The target was a deazaflavin-dependent oxidoreductase of the nitroreductase family from Cryobacterium, and the starting design was a 94-residue minibinder that laid two strands and a helix against it.

Target sequence: MSDFNEQIISEFRENNGHVTTAGFGSNLVLLHTTGARTGAERVSPVMSIRDGDAWLVVASAGGRPQHPAWYFNLLSHPETSIETPEGTVAVTATDLDGDEHARAWAKIIALAPGFAGYQERAVERRIPVLRLVRNA

Starting design: NDEDEDETIKLGFYRPEEGKKPRKVWVDVDLGGFKGKSAKTILKQFSLIQKAVEDSKTKKEAIKRLKKLKKKYSSPKYKAMAKTIDEVIEVVKQ

Co-folded model of the target and the binder:
């Protein structure tokens, strides 16, 4: 975990999920993942967008040709937890496809219009959107 | 390797809008390009970018300030900073 990520995580935990670093505000979750190959636990600060009772996270990676590591880790172990401004929540991640992806993507573009440019840059991959749903 | 650090993070800032309240927008930043730099240095550079945009009343002013900032960070050791500024300019234009 980078020194930068540790600073974001510390600020998140110290300020009830509010992080001024990098301009996150309250649009951040701490995503807990399990390494797909090693089983090692990881905590990644990831921008999130609320979608009803769920959270959306976007694997844009600046439009790079490869998905970010947390995407693969989350797909391998989709039952996990997230730290949110409202507390730690057990969730199950779903990699959206078809109409659900299209609707989530439209919501993301409406809130963050620059992400359309990342999809244009990522000519060989569709940028994944995962929906994190609270477990019962 | 599933233990590789994720190399991107999102940088948020308020972009000026014509005749409207500033809008919160985001860019992805490649932290891999900042390898070897301290968290303090990265945060200062992000803060300079955010300030250049957020202190501006128009998109044209923001782009002008960002280009001036990029010129200051033109040496090869600041390639990641300059790239980040370019990404921010593209989002400001939208």
């Amino acid at each position: 975990m980078s020194d930068f990520n540790e600073q974001i995580i510390s600020e998140f935990r110290e300020n009830n999920g509010h992080v001024t670093t990098a301009g996150f505000g309250s649009n951040l979750v701490l995503l807990h993942t399990t390494g797909a190959r090693t089983g090692a636990e990881r905590v990644s600060p990831v921008m999130s967008i609320r979608d009803g009772d769920a959270w959306l996270v976007v694997a844009s990676a600046g439009g790079r040709p490869q998905h970010p590591a947390w995407y693969f880790n989350l797909l391998s172990h989709p039952e996990t937890s997230i730290e949110t401004p409202e507390g730690t929540v057990a969730v199950t991640a779903t990699d959206l496809d078809g109409d659900e992806h299209a609707r989530a993507w439209a919501k993301i573009i409406a809130l963050a219009p620059g992400f359309a440019g990342y999809q244009e840059r990522a000519v060989e991959r569709r940028i994944p959107v995962l929906r994190l749903v609270r477990n019962a | 390797n599933d233990e590789d650090e994720d190399e991107t993070i999102k940088l948020g800032f308020y972009r000026p809008e014509e005749g409207k309240k500033p809008r919160k927008v985001w860019v992805d930043v490649d932290l891999g390009g900042f390898k070897g730099k301290s968290a303090k240095t990265i945060l200062k550079q992000f803060s300079l970018i955010q300030k250049a945009v957020e202190d501006s009343k128009t998109k044209k002013e923001a782009i002008k300030r960002l280009k001036k900032l990029k010129k200051k960070y033109s040496s090869p050791k600041y390639k990641a900073m300059a790239k980040t500024i370019d990404e921010v300019i593209e989002v400001v234009k939208q």

All structures and outcomes described here are model predictions, and none has been checked by experiment.

The binder's acidic N-terminal loop reached the target's Gly35 to Thr38 segment through Asp2. On the strands, binder Lys10 and Trp26 lay against target Met47 and Phe115, Gly12 paired backbones with target Ala22, and Asp28 hydrogen bonded to target Ser60 and Gly62. Binder Ile9, Leu31 and several residues of the first helix surrounded target Phe4, while Glu87 formed a salt bridge with target Arg121.

## Step 1: Positions 3, 10 and 28

With binder Glu3 to Asp, Lys10 to Phe and Asp28 to Glu, the variant looked like a far better binder than the starting design in the prediction. Binder Asp3 traded packing on target Thr38 for a salt bridge with Arg42. Phe10 kept the lysine's contacts with target Met47 and Phe115 and added Phe24, putting a ring in place of a charge in a hydrophobic patch. The longer Glu28 retained its predecessor's hydrogen bonds and also engaged target Ala61. This step could not apportion the credit, and all three replacements were carried forward.

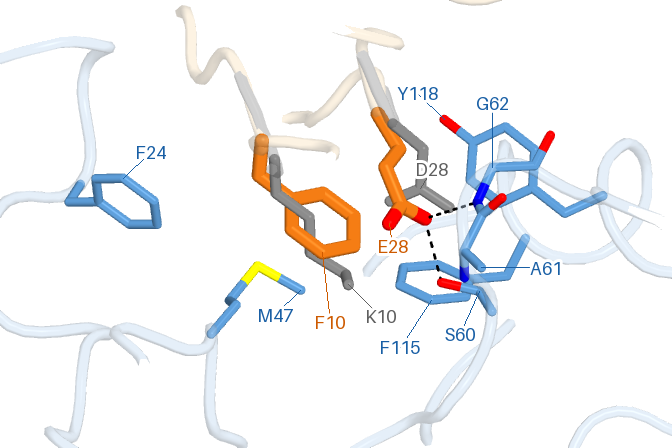
Binder Asp28 to Glu and Lys10 to Phe near target Phe24, Met47, Ser60 and Tyr118, with old side chains gray, new ones orange and target residues blue. These views use one predicted model apiece and draw its polar contacts as dashes; a bond that most other predictions lack is treated as absent in the text.

## Step 2: Positions 10, 11 and 12

The form with binder Phe10 to Leu, Leu11 to Val and Gly12 to Val was predicted to grip the target far less tightly than the best design so far. Leu10 no longer reached target Phe24, Val11 left Ala22, and Val12 lost the backbone hydrogen bond to Ala22. A branched side chain may have crowded that close backbone approach, though any of these losses could have mattered.

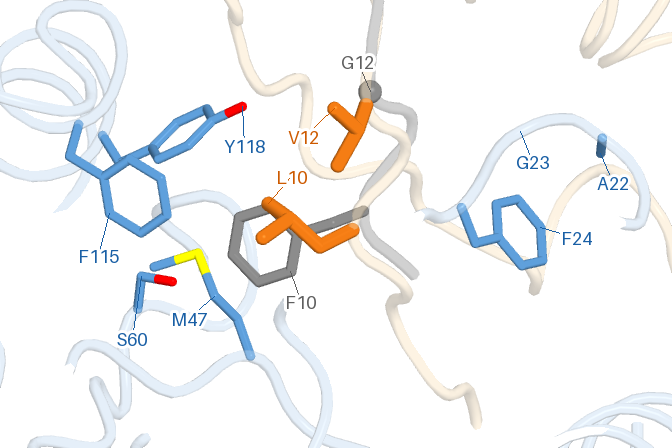
Binder Phe10 to Leu and Gly12 to Val beside target Ala22, Gly23, Phe24 and Met47.

## Step 3: Position 28

Binder Glu28 to Asp weakened predicted affinity relative to the best design so far. Aspartate kept the hydrogen bonds to target Ser60, Ala61 and Gly62 but no longer packed on Ala61, and binder Leu31 slipped off target Phe4. Since the charge was unchanged, glutamate's extra methylene probably gave the better fit.

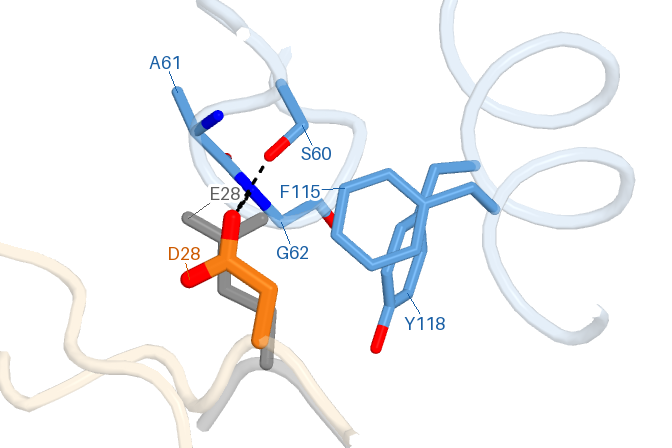
Binder Glu28 to Asp with target Ser60, Ala61, Gly62 and Tyr118.

## Step 4: Positions 28 and 87

I read binder Glu28 to Trp with Glu87 to Ile as a large loss for modelled binding against the best design so far. Trp28 still packed on target Ala61, Gly62 and Tyr118, but the carboxylate's hydrogen bonds were gone. Ile87 gave up the salt bridge to target Arg121 and only grazed Tyr118. Hydrophobic bulk apparently did not repay the combined loss of polar contacts.

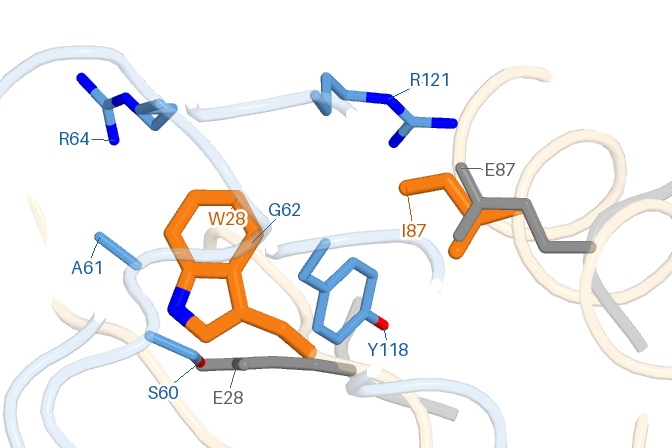
Binder Glu28 to Trp and Glu87 to Ile near target Ser60, Tyr118 and Arg121.

## Step 5: Position 26

Taken alone, binder Trp26 to Phe was expected to bind about as tightly as the best design so far. The smaller ring kept target Asn27 and Met47 and picked up Phe24 and Leu111. Either aromatic seemed to serve here, and tryptophan stayed.

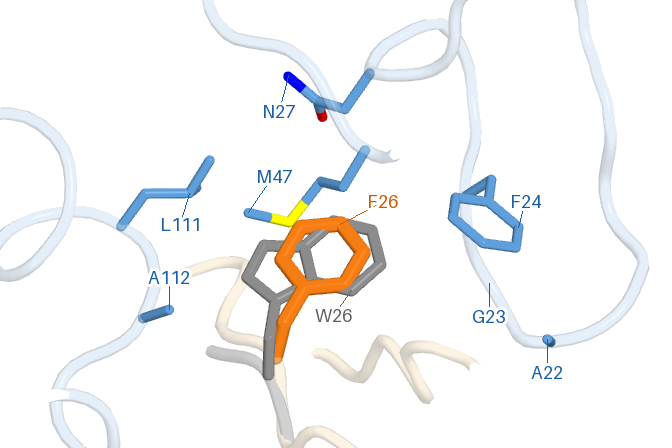
Binder Trp26 to Phe among target Phe24, Asn27, Met47 and Leu111.

## Step 6: Positions 2 and 28

As for binder Asp2 to Glu with Glu28 to Leu, predicted binding ended up far worse than for the best design so far. The variant could not be placed reliably on the target. Asp2 had been hydrogen bonded to the backbone of target Ala36, Arg37 and Thr38, an arrangement that a longer side chain might not fit. Leucine, meanwhile, could not make the side-chain hydrogen bonds of Glu28.

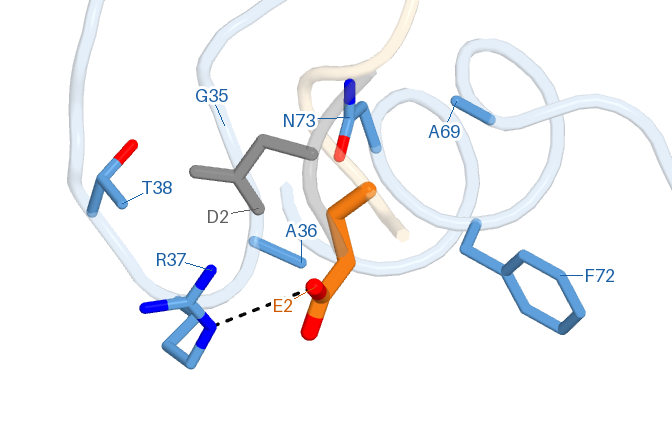
Binder Asp2 to Glu beside target Gly35, Ala36, Arg37 and Thr38.

## Step 7: Position 9

The variant with binder Ile9 to Thr looked like a better binder than the best design so far in the model. Isoleucine had touched target Phe4, Ile8 and Phe24, whereas threonine touched only Phe4. However, binder Ala39 gained target Gln7, and binder Phe46 gained target Ala22. The smaller residue may have let the helix settle closer, and it was carried forward.

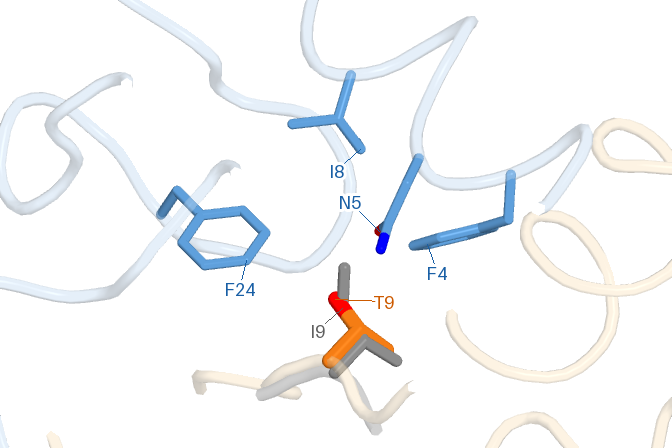
Binder Ile9 to Thr near target Phe4, Ile8 and Phe24.

## Step 8: Positions 11, 12 and 31

The form carrying binder Leu11 to Met, Gly12 to Arg and Leu31 to Met was computed to hold the target less tightly than the best design so far. Arg12 preserved the backbone bond to target Ala22 and added contacts with Gly23, and Met31 stayed on target Phe4. But Met11 only brushed Ala22, binder Lys24 lost its hydrogen bond to Gly23, and binder Glu7 left the target's N-terminus. The arginine's gains seemed not to offset these losses.

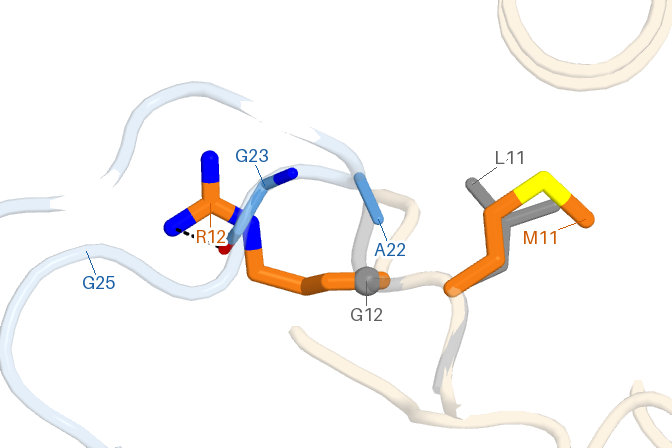
Binder Gly12 to Arg and Leu11 to Met beside target Ala22 and Gly23.

## Step 9: Positions 6 and 39

Binder Asp6 to Asn with Ala39 to Ser left predicted affinity about where the best design so far had it. Position 6 bonded to target Arg64 through its backbone either way. Ser39 hydrogen bonded to the backbone of target Asp3 and Phe4 but gave up packing on that aspartate and on Gln7, perhaps an even exchange. Neither replacement was kept.

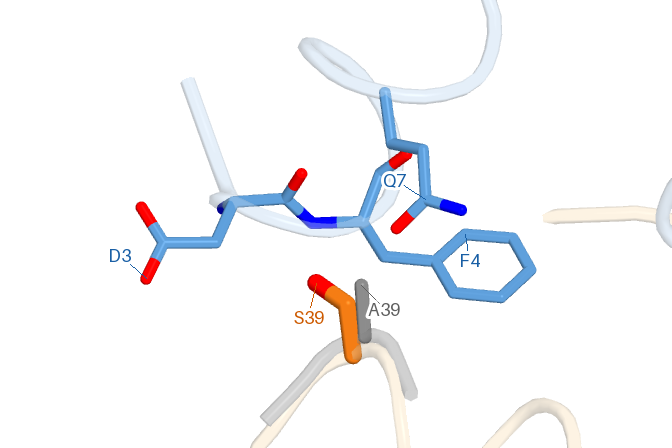
Binder Ala39 to Ser with target Asp3, Phe4 and Gln7.

## Step 10: Positions 2, 40 and 50

The way I see it, binder Asp2 to Ser, Lys40 to Ile and Gln50 to Leu amounted to a large predicted loss against the best design so far. None of the new residues held a steady contact. Lys40 and Gln50 had scarcely met the target, whereas Asp2 had anchored the N-terminal loop, and binder Asp4 now also left target Pro68 and Ala69. Losing that anchor was the likeliest cause, although it was not isolated.

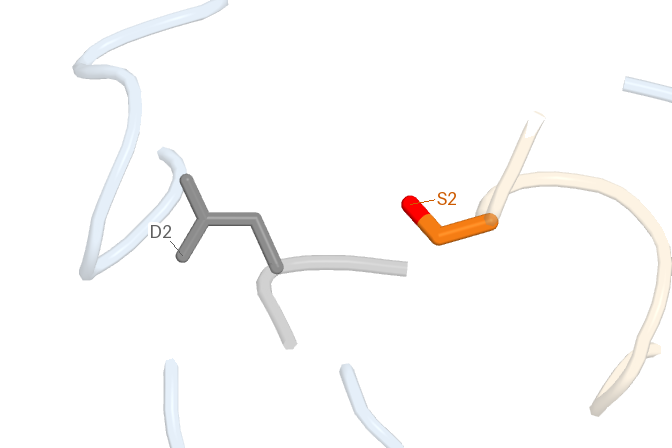
Binder Asp2 to Ser, with the old binder laid onto the new pose and no target residue close enough to draw.

## Step 11: Position 31

On its own, binder Leu31 to Val was expected to bind less tightly than the best design so far. Both residues packed on target Phe4, so the contacts did not explain the difference.

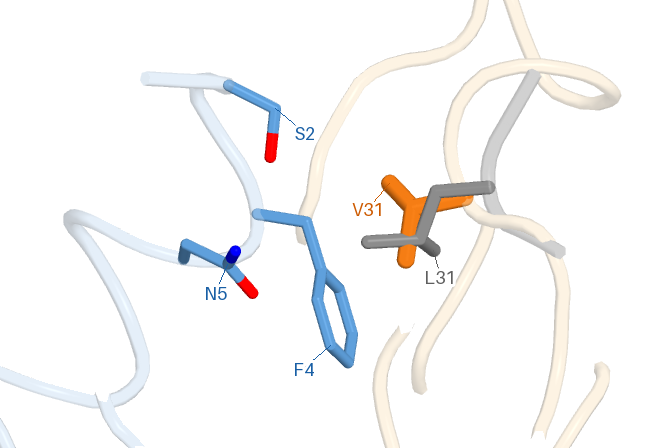
Binder Leu31 to Val near target Ser2, Phe4 and Asn5.

## Step 12: Positions 9, 39 and 46

With binder Thr9 to Arg, Ala39 to Met and Phe46 to His, modelled binding ended up far worse than for the best design so far. No dependable binding arrangement emerged. Each original residue had packed on target Phe4, so longer side chains at 9 and 39 and a more polar ring at 46 plausibly disrupted its enclosure.

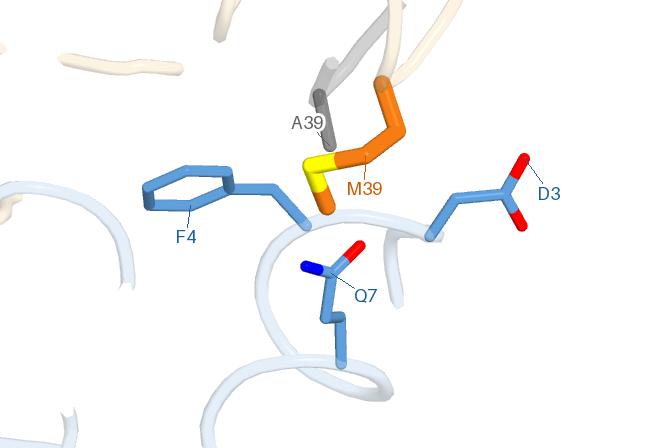
Binder Ala39 to Met beside target Asp3, Phe4 and Gln7.

## Step 13: Positions 10 and 28

The variant with binder Phe10 to Ala and Glu28 to Asp looked like a worse binder than the best design so far in the prediction. Ala10 kept target Phe24 but could not reach Met47 or Phe115, and Asp28 lost target Ala61. Because aspartate alone had already fared worse in step 3, the cost of removing the ring remained uncertain.

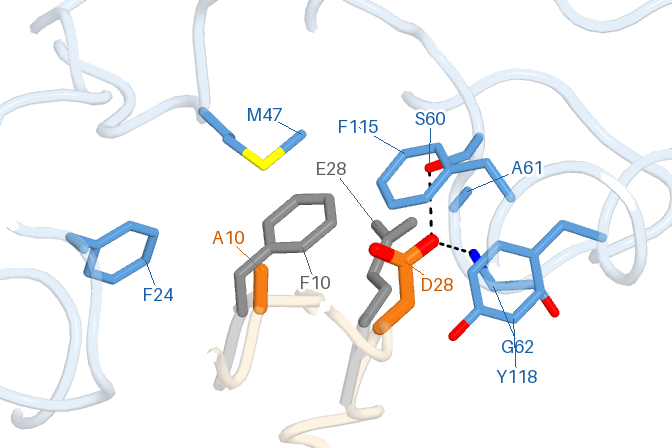
Binder Glu28 to Asp and Phe10 to Ala with target Phe24, Met47, Ala61 and Phe115.

## Step 14: Positions 3 and 28

The form with binder Asp3 to Tyr and Glu28 to Leu was predicted to grip far less tightly than the best design so far. Tyr3 rested on target Arg42 without the salt bridge. Leu28 still packed on target Gly62 and Tyr118 but lost the hydrogen bonds to Ser60, Ala61 and Gly62. As in step 4, packing seemed a poor substitute for a pair of well-placed acids.

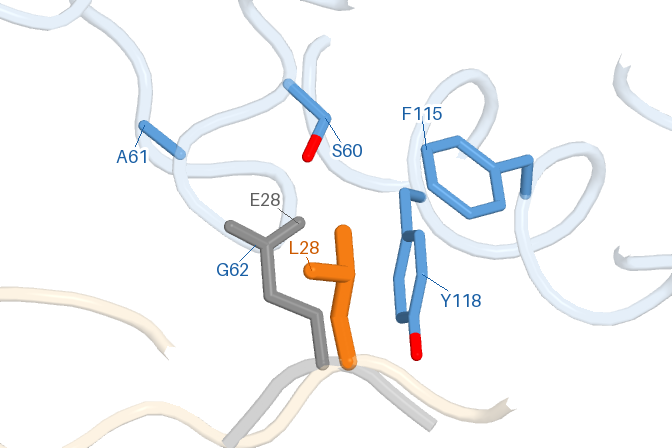
Binder Glu28 to Leu near target Ser60, Ala61, Gly62 and Tyr118.

## Step 15: Position 6

Binder Asp6 to Asn, now by itself, left computed affinity level with the best design so far. The backbone hydrogen bond to target Arg64 persisted, suggesting that the charge contributed little. Aspartate stayed.

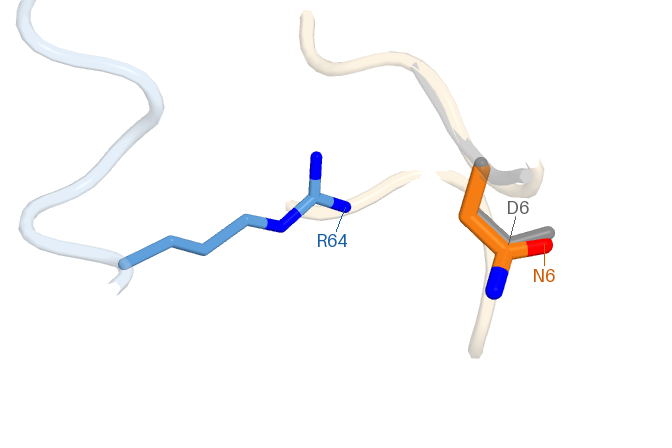
Binder Asp6 to Asn beside target Arg64.

## Step 16: Positions 9, 23 and 87

I count binder Thr9 to Glu, Arg23 to Ser and Glu87 to Phe as a large predicted loss against the best design so far. The modelled complex was too uncertain to read. The replacements put a charge where threonine had met target Phe4, removed the arginine that reached target Ala110 and Pro113, and took away target Arg121's acidic partner. Any of these could have been responsible.

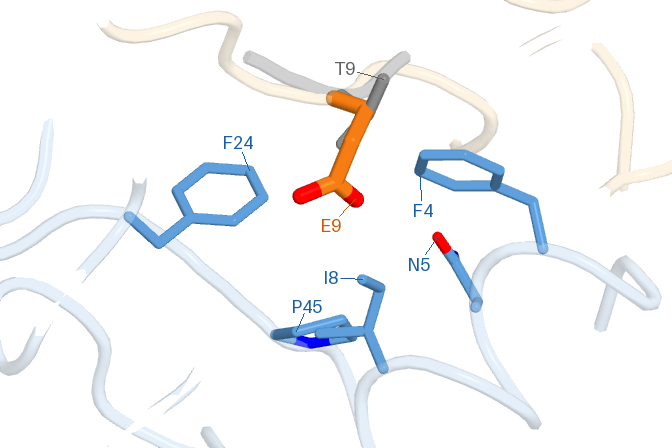
Binder Thr9 to Glu near target Phe4, Ile8 and Phe24.

## Step 17: Position 21

Taken alone, binder Lys21 to Glu was expected to bind about as tightly as the best design so far. Neither loop residue made lasting contact with the target, which probably explained why reversing the charge mattered so little. Lysine was retained.

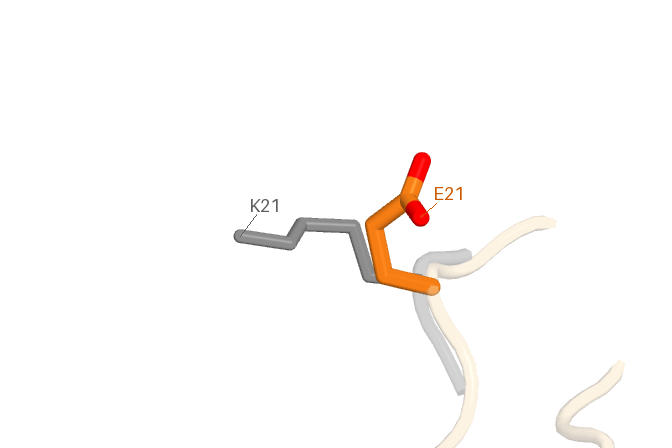
Binder Lys21 to Glu, with no target residue close enough to draw.

## Step 18: Positions 42 and 94

As for binder Ile42 to Tyr with Gln94 to Val, predicted binding ended up worse than for the best design so far. Tyr42 added a hydrogen bond to the backbone of target Phe4, but binder Ala39 lost that residue and binder Phe46 lost target Ala22, as though the ring had displaced the helix. Val94 also largely withdrew from target Pro113, so the blame could not be assigned.

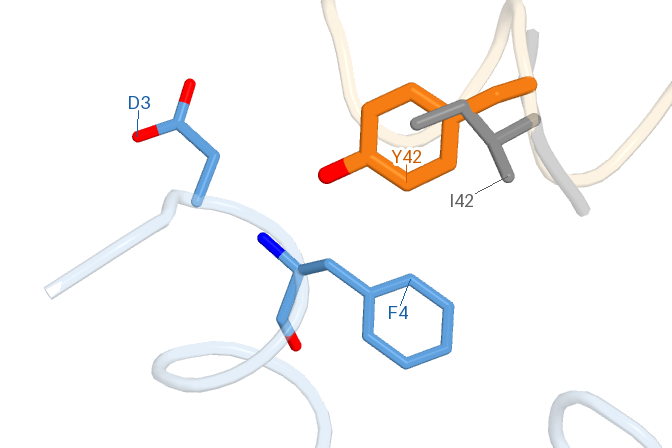
Binder Ile42 to Tyr beside target Asp3 and Phe4.

## Step 19: Positions 43 and 55

The variant with binder Leu43 to Lys and Asp55 to Lys looked like a better binder than the best design so far in the model, and both replacements were kept. Lys43 packed on target Phe4 and Thr21 as leucine had, presumably through its hydrocarbon stem. Position 55 had no steady target contact before or after. Binder Asp3 added packing on target Arg42, but the contacts did not clearly explain the gain.

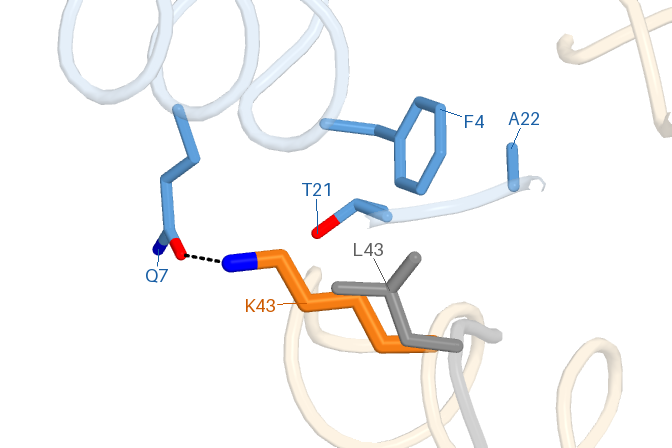
Binder Leu43 to Lys with target Phe4, Gln7, Thr21 and Ala22.

## The resulting design

The best design overall combined binder Glu3 to Asp, Ile9 to Thr, Lys10 to Phe, Asp28 to Glu, Leu43 to Lys and Asp55 to Lys. It was predicted to bind far better than the start, with a confidently modelled interface.

Final design: NDDDEDETTFLGFYRPEEGKKPRKVWVEVDLGGFKGKSAKTIKKQFSLIQKAVEKSKTKKEAIKRLKKLKKKYSSPKYKAMAKTIDEVIEVVKQ

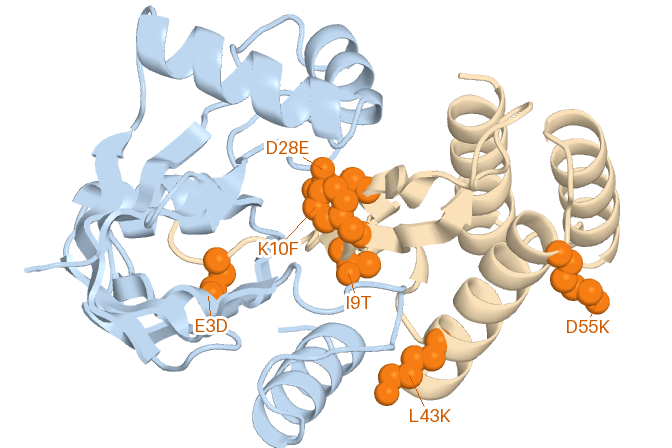
The whole final complex, with the target pale blue, the binder pale orange and side chains that differ from the start as orange spheres.

## What this target wants

The predictions favored acids at particular binder positions: Asp2 against the target's Gly35 to Thr38 segment, Asp3 at Arg42, Glu28 at Ser60 to Gly62, and Glu87 at Arg121. The clearest evidence was for glutamate over aspartate at 28, since the others changed only in combination. Designs that exchanged these acids for hydrophobic residues consistently fared far worse.

On the binder's strands, the predictions favored Phe10 and either Trp or Phe at 26 against the patch around target Phe24 and Met47, with Leu11 and Gly12 kept beside target Ala22. Around target Phe4, they favored binder Thr9 over isoleucine, Leu31 over valine and a small residue at 39, alongside Ile42, Phe46 and the packing of Lys43. Added bulk at 9, 39 or 42 appeared only in poorer designs and is best avoided, while binder positions 6 and 21 tolerated the changes of charge that were tried.